Target: DNA polymerase III subunit chi, from Pseudovibrio.

Target sequence: MEEVLFYQLSKYPLEQALPVLLQKCLERDWAVVVEFGSKERRDALNAHLWSFSEEAFLPHGTKEDGFEEAQPIYLTCEGDSPNLPAVRFCVDRAPMREATGYERIIYMFDGNDPEALSEARKCWLDAKKTPFALTYWAQTDAGGWEKKAEQNNNKTAT

Starting binder sequence: MSRKLKKLEEAGFSEEQLEEFLIFFSEELEELGVPISEKQVKEYLKEAGGDPLDAFILMIMSAGGLSTKELDKAFEKALKKVRSQ

Predicted complex (target, then binder):
Amino acid sequence: MEEVLFYQLSKYPLEQALPVLLQKCLERDWAVVVEFGSKERRDALNAHLWSFSEEAFLPHGTKEDGFEEAQPIYLTCEGDSPNLPAVRFCVDRAPMREATGYERIIYMFDGNDPEALSEARKCWLDAKKTPFALTYWAQTDAGGWEKKAEQNNNKTAT
Amino acid sequence: MSRKLKKLEEAGFSEEQLEEFLIFFSEELEELGVPISEKQVKEYLKEAGGDPLDAFILMIMSAGGLSTKELDKAFEKALKKVRSQ
């Protein structure tokens, strides 16, 4: 079942939000790809994930680390997905990818960045034209997530 | 579940009333430091193919730095203004 999820960051940064979502994916035995808009951001997040939380170890790698097909979390700046992921994260203004073949496409954007916001509005309108389940989440004052909109979420009920 | 979208859908507003709502909502957002002009509201409507509910979502995205409580207050004030027309 293909879902498209928009996550608007406003209260705390990608570095805090992304690892939590990645951990949830791994708990479901889902392989993940994370596509970044820039190599600098990918490399910074790559380093951050190694030091994230003593309770959680998020096994991940880049193309430069090798063994791409075996990475539970693959970090990239391109449209590749050699680990055959169930979930694709599009972060740091990475382009939104076709949802066909994924359990989830997750588009995370910085709600405090006017350019990211403009791109997110366009991506949202484009996603609304598709038959995929679509959900928009925004950060709450308490640091969690609140659902702001959804579409087609009932079409998968049979 | 989006409570605000559901409230707008269930309000029984005409398309004209929904467009009035968007303008009142933008005025409330401007008072909270999110300057969305009437011209920008019309541009969001055009981007949304004339659908006021889609334009509302674009406005919510543009106001994503506001707290949930601030958004709730602005939303309810705009609803009351339409209903008092």

Every structure, gain, loss and tie described here is a computational estimate, not a laboratory measurement.

### Round 1: M1W/Y44D

Q: The starting binder is the first reference. Is there any binding benefit from M1W/Y44D, one mutation in the loop at the binder's start and one in its helix 3?

A: No benefit and no harm: predicted binding is about level, so the reference stays as it is. In the reference, the binder's M1 only grazes the target's K147, while its Y44 lies against the target's R121. W1 makes a backbone H-bond to the target's E146 and rests on E146 and K148. D44 replaces the tyrosine's packing with a salt bridge to R121. A positive arginine can plausibly accept either an aromatic ring or a negative charge, which would fit a tie, but the two mutations are not tested apart.

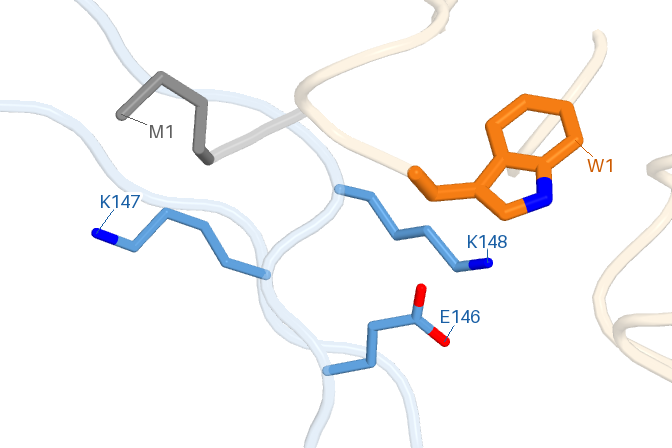
Close-up of M1W, with the old side chain in gray, the new one in orange and the target's E146, K147 and K148 in blue. Here and below, any dashes link polar atoms that lie close in one sampled model; the text follows the consensus of the predictions, so the two can differ.

### Round 2: M61Q/L71F

Q: Does M61Q/L71F, in the binder's helices 4 and 5, make it a weaker binder of the target?

A: Yes, much weaker by prediction, and neither mutation is kept. In the reference, M61 packs on the target's R121, W124 and Y136, and its backbone H-bonds to the target's Q8. L71 has only a slight contact with K148. The variant's modelled pose is too uncertain to read new contacts from. Glutamine is more polar than methionine, so it may suit the space beside W124 and Y136 poorly. That is an inference, and L71F could share the blame.

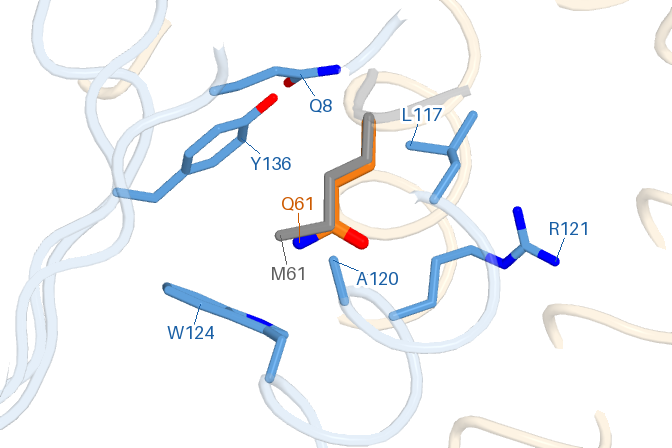
Close-up of M61Q, laid onto the earlier design's pose, with the target's Q8, L117, A120, R121, W124 and Y136.

### Round 3: I60E

Q: Give me a call on I60E, in the binder's helix 4: keep, cut, or indifferent?

A: Keep; predicted binding improves, and E60 enters the reference. The old I60 packs on the target's Y136. E60 gives that up and forms a salt bridge with the target's K148. The likely reason is charge: a negative side chain can pair with this lysine, and isoleucine cannot. Other contacts move too. The binder's M1 gains a backbone H-bond to E150 and M61 now touches A120, while the backbone of G65 loses its H-bond to K11.

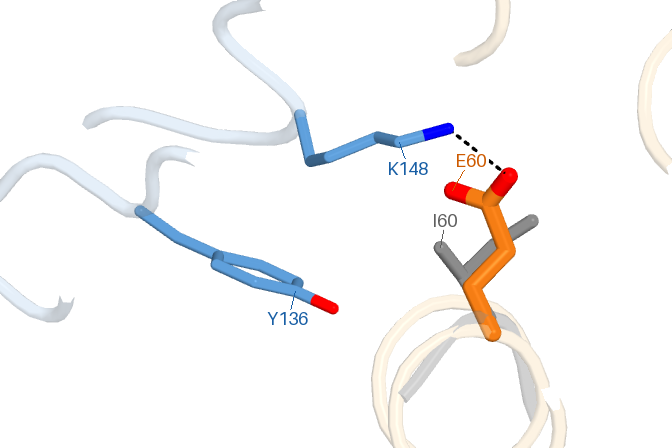
Close-up of I60E, with the target's Y136 and K148.

### Round 4: E60F

Q: If the binder carried E60F, at the same helix 4 position, would its binding to the target get stronger?

A: No, it would weaken considerably, according to the prediction, so E60 stays. The salt bridge to the target's K148 disappears, and F60 lies against that lysine instead. Contact remains, but its character changes: a neutral ring cannot pair with the lysine's charge as glutamate does, which probably contributes to the loss. At the binder's start, M1 gives up its backbone H-bond to E150 and rests on K148 and A149, while S2 exchanges its side-chain contacts with K148 for a backbone-to-backbone H-bond.

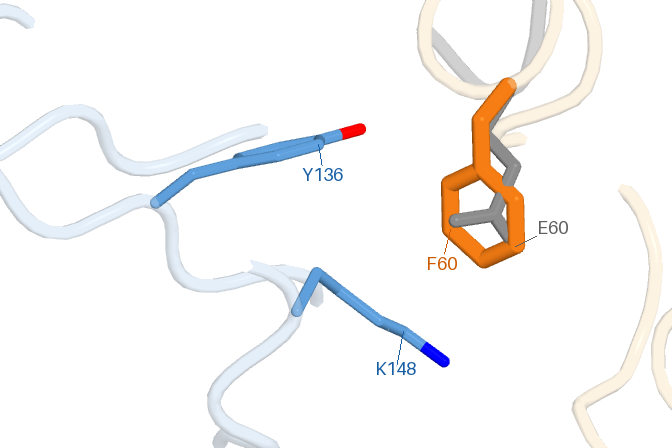
Close-up of E60F, with the target's Y136 and K148.

### Round 5: E60K

Q: I wonder if you could help me understand the effect of E60K on how well the binder recognises the target.

A: Recognition looks essentially the same in the prediction, and the reference keeps E60. This may surprise, since K60 puts a positive charge where the salt bridge to the target's K148 was. Yet the K60 side chain H-bonds to the backbone of K148, and its own backbone H-bonds to Y136. The whole pose shifts as well, with Y44 and the backbone of L58 gaining H-bonds to R121, and the backbone of G65 gaining one to K11. These new polar contacts may offset the lost charge pair.

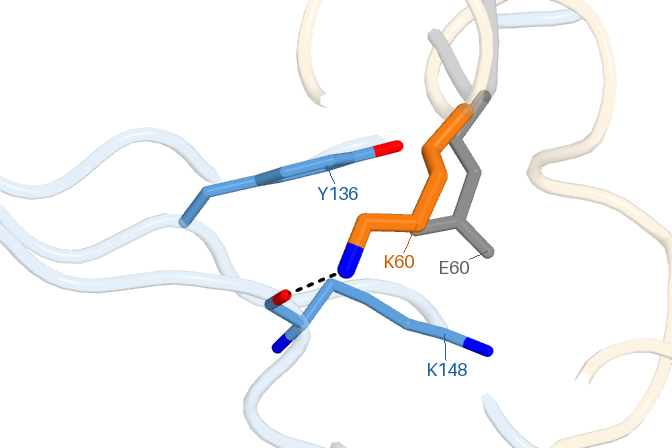
Close-up of E60K, with the target's Y136 and K148.

### Round 6: L58F/G65D

Q: Does L58F/G65D, one mutation in the binder's helix 4 and one in the loop that follows, weaken the interaction between the binder and the target?

A: No, the interaction is predicted to tighten, and both mutations join the reference. F58 packs on the target's R121 and L125, just as L58 did. G65 merely brushes G111 and N112, whereas the backbone of D65 H-bonds to K11. Elsewhere, the binder's E47 now packs on R121 and forms a salt bridge with it, and D51 forms one with K128. M61 loses its packing on A120, R121 and W124. A negative D65 plausibly suits the neighbourhood of positive K11, but the gain belongs to the pair, since neither mutation is tried alone.

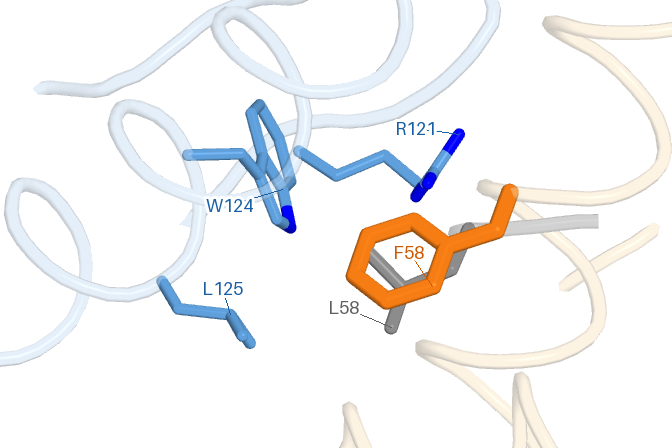
Close-up of L58F, with the target's R121, W124 and L125.

### Round 7: T68N

Q: Is there any binding benefit from T68N, in the binder's helix 5?

A: Yes, a predicted benefit, and N68 is carried forward. T68 packs on the target's E146 and H-bonds to it. N68 keeps the packing, H-bonds to E146 through its own backbone, and uses its side chain to reach K148 and the backbone of K147. Asparagine's amide offers more H-bonding options than threonine's single hydroxyl, which probably helps along this polar strand. The gain comes despite some lost packing: L5 leaves A149, I57 leaves Y136, and M61 trades F109 for W124.

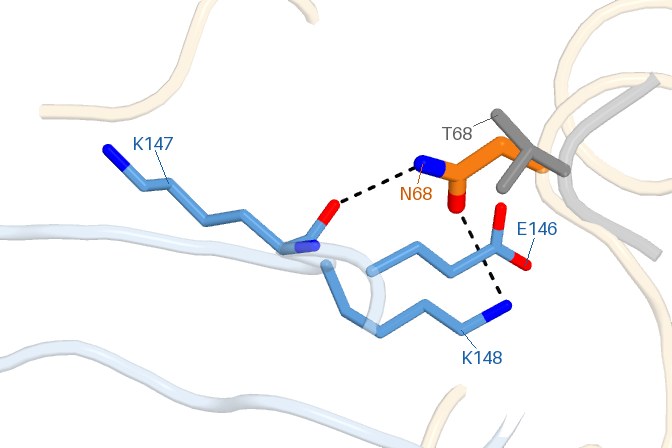
Close-up of T68N, with the old binder laid onto the new pose and the target's E146, K147 and K148.

### Round 8: D51E

Q: Does D51E, in a loop of the binder, make it a weaker binder of the target?

A: No, predicted binding is about unchanged, and the reference keeps D51. The contacts do change: D51 forms a salt bridge with the target's K128, while the longer E51 holds no steady contact with the target at all. Losing a salt bridge at no visible cost suggests that this one contributes little. The charge on residue 51 is the same either way, so the round tests its reach and not its sign.

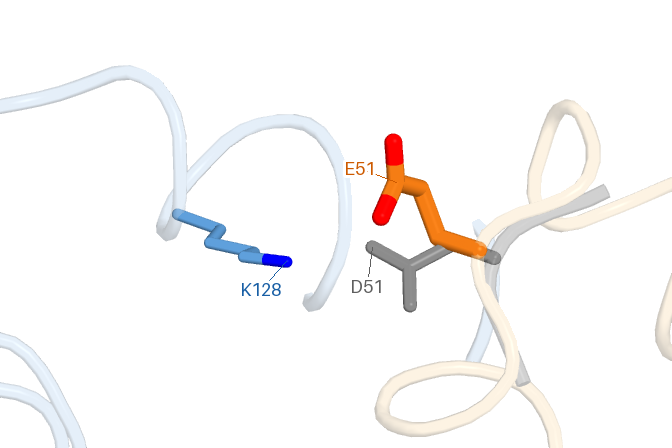
Close-up of D51E, with the target's K128.

### Round 9: F58W/L71V

Q: Give me a call on F58W/L71V, in the binder's helices 4 and 5: keep, cut, or indifferent?

A: Cut; predicted binding worsens by a wide margin, and F58 and L71 remain. W58 still packs on the target's R121 and L125, so its own contacts show no clear fault. L71 packs on K148 in the reference, but V71 has no steady contact with the target. Valine is shorter than leucine, which may explain that lost touch. Meanwhile E47 stops packing on R121, and S2 loses its backbone-to-backbone H-bond with E150. How much of the damage each mutation causes is unresolved.

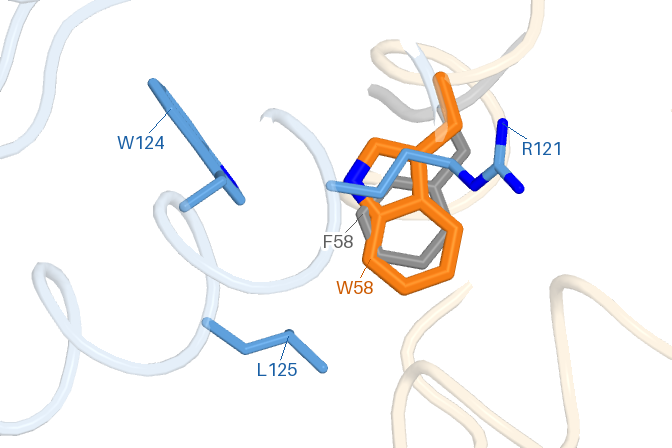
Close-up of F58W, with the target's R121, W124 and L125.

### Round 10: E47P

Q: If the binder carried E47P, in its helix 3, would its binding to the target get stronger?

A: No, the prediction is that it would weaken severely, so E47 stays. E47 packs on the target's R121 and forms a salt bridge with it; P47 has no steady contact. The mutation removes the charge that pairs with the arginine, and proline also tends to disrupt helices, so either effect could be at work. Nearby residues partly fill in: Y44 and the backbone of F58 gain H-bonds to R121, and F58 packs on W124. In the prediction, that does not make up for the loss.

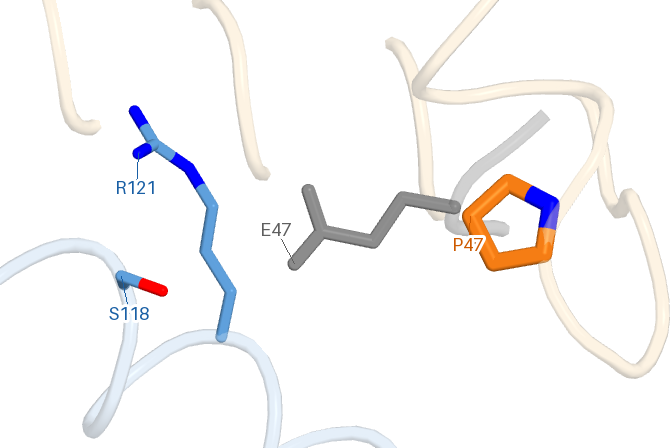
Close-up of E47P, with the target's S118 and R121.

### Round 11: N68D

Q: I wonder if you could help me understand the effect of N68D, in helix 5, on how well the binder recognises the target.

A: Recognition looks essentially the same by prediction, and N68 is retained. The contacts, however, are almost entirely replaced. N68 bonds with the target's E146, K147 and K148. D68 turns to a salt bridge with K11, and to packing and H-bonds around T140 and D141. Its negative charge also sits close to two target residues of like charge, D141 and E146. Attraction to K11 and repulsion from those acids may roughly cancel.

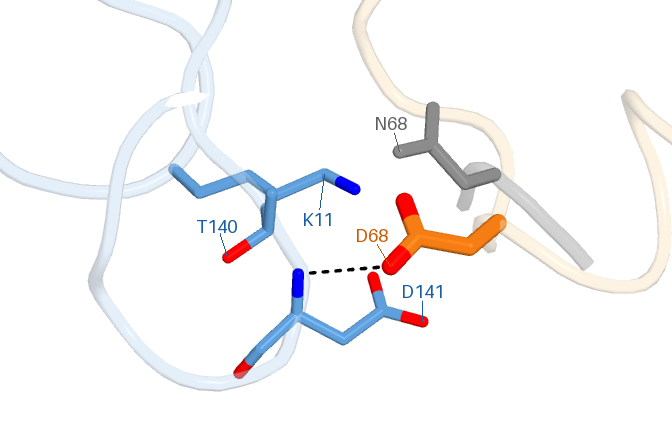
Close-up of N68D, with the old binder laid onto the new pose and the target's K11, T140 and D141.

### Round 12: E60W

Q: Does E60W, back in helix 4, weaken the interaction between the binder and the target?

A: Yes, it weakens the interaction strongly in the prediction, and E60 is kept. In the current reference, the backbone of E60 H-bonds to the target's Y136. W60 loses that bond and packs on Y136 and K148 instead. More packing does not rescue it, much as with F60. A large, mostly nonpolar ring seems a poor match for a spot beside a lysine, where both charged side chains tried, glutamate and lysine, fare better.

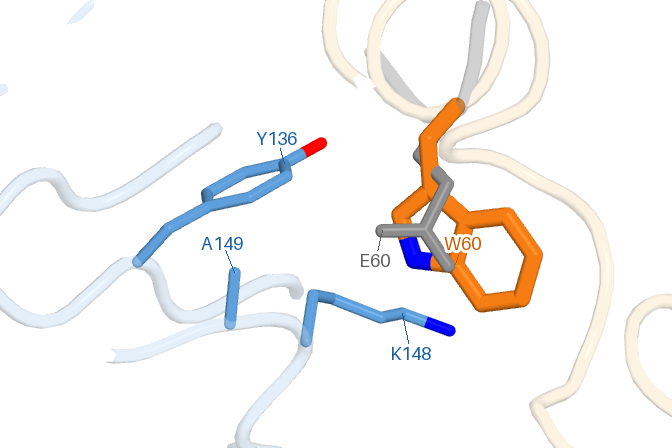
Close-up of E60W, with the target's Y136, K148 and A149.

### Round 13: E47Q

Q: Is there any binding benefit from E47Q, in helix 3?

A: None; it is a predicted liability, and E47 stays. Glutamine is close to glutamate in size but carries no charge. Q47 still H-bonds to the target's R121, yet the salt bridge and the packing are gone. This is a gentler test than proline, because glutamine is at home in a helix, and it points to the negative charge itself as a likely part of what E47 offers the arginine.

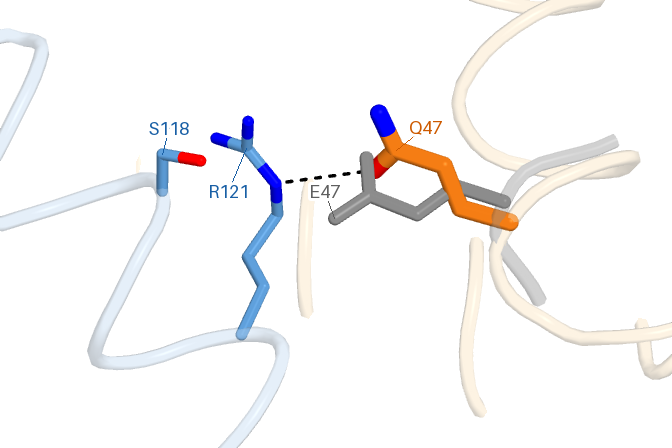
Close-up of E47Q, with the target's S118 and R121.

### Round 14: G64D

Q: Does G64D, in the loop between the binder's helices 4 and 5, make it a weaker binder of the target?

A: Yes, weaker by prediction, so G64 is kept. The contacts at the site argue the other way. G64 makes only light contact with the target's Q8, S10, Y136 and A138, while D64 packs on Q8 and H-bonds to S10, and its backbone H-bonds to K11. The costs appear elsewhere: S2 loses its backbone H-bond with E150, the backbone of E60 loses its bond to Y136, and M61 leaves W124. Glycine has no side chain, so perhaps any larger residue crowds this loop, but the contacts do not settle it.

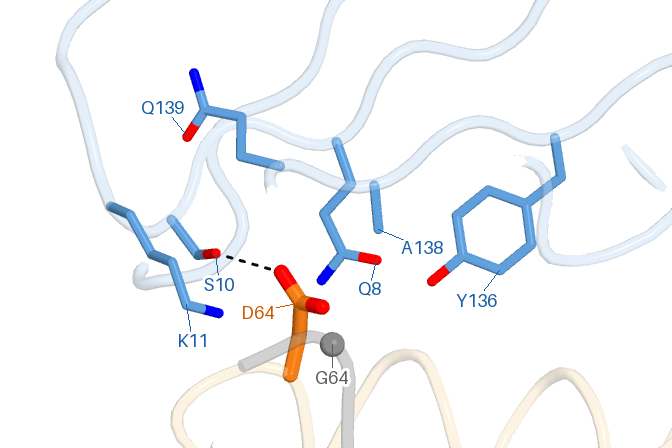
Close-up of G64D, with the target's Q8, S10, K11, Y136, A138 and Q139.

### Round 15: M61L

Q: Give me a call on M61L, in helix 4: keep, cut, or indifferent?

A: Cut; predicted binding worsens, and M61 stays. Both residues are nonpolar, and L61 keeps the backbone H-bond to the target's Q8 and the packing on Y136. It loses W124 and touches F109 and R121 instead. Methionine's longer, more flexible chain may fit this pocket better than branched leucine, though the contacts alone do not prove it.

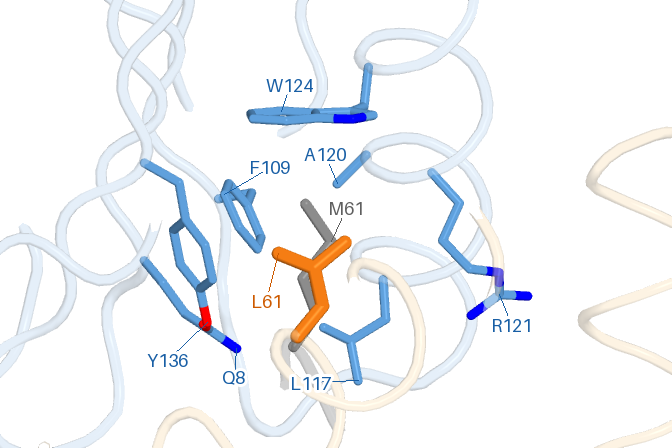
Close-up of M61L, with the target's Q8, F109, L117, A120, R121, W124 and Y136.

### Where the rounds end

The best design overall is the reference after round 7, carrying L58F, I60E, G65D and T68N. Its binding is predicted to be far better than that of the starting binder.

Final binder sequence: MSRKLKKLEEAGFSEEQLEEFLIFFSEELEELGVPISEKQVKEYLKEAGGDPLDAFIFMEMSAGDLSNKELDKAFEKALKKVRSQ

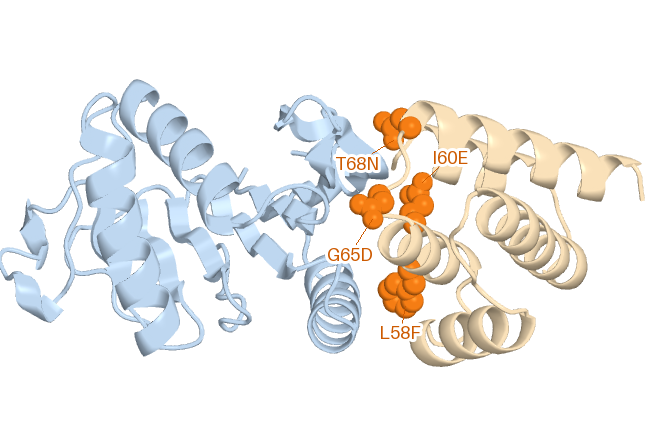
The whole final complex, with the target in pale blue, the binder in pale orange and the side chains that differ from the start as orange spheres.

### What this target wants from a binder

The predictions favor a binder that answers the target's positive residues with well-placed negative ones. Position 47 is the clearest case: glutamate faces R121, and both neutral replacements lose. Position 60, near K148 and Y136, favors glutamate over isoleucine and tolerates lysine, but large aromatic rings there cost a great deal. Not every charge pair matters equally, since D51 can lose its contact with K128 at no predicted cost.

Between these charges, the binder needs a nonpolar strip. M61 sits against W124 and Y136, and leucine is a poorer substitute; glutamine also appears in a losing round, though alongside L71F. I57 packs on W124 and A149 but is never varied. F58, against R121 and L125, arrives in a winning pair with D65, so its own share is unknown. L71 is best left alone for now: both replacements fall in heavily losing rounds, each with a partner mutation.

At position 68, a polar side chain that can bond along the strand from E146 to K148 is favored; asparagine beats threonine, and aspartate only ties with it. In the loop, the predictions favor keeping G64 as glycine, while D65 beside K11 looks promising but unproven alone. The broader caution is that added contacts are not a reliable guide: F60, W60 and D64 all touch the target, and all are predicted to bind worse.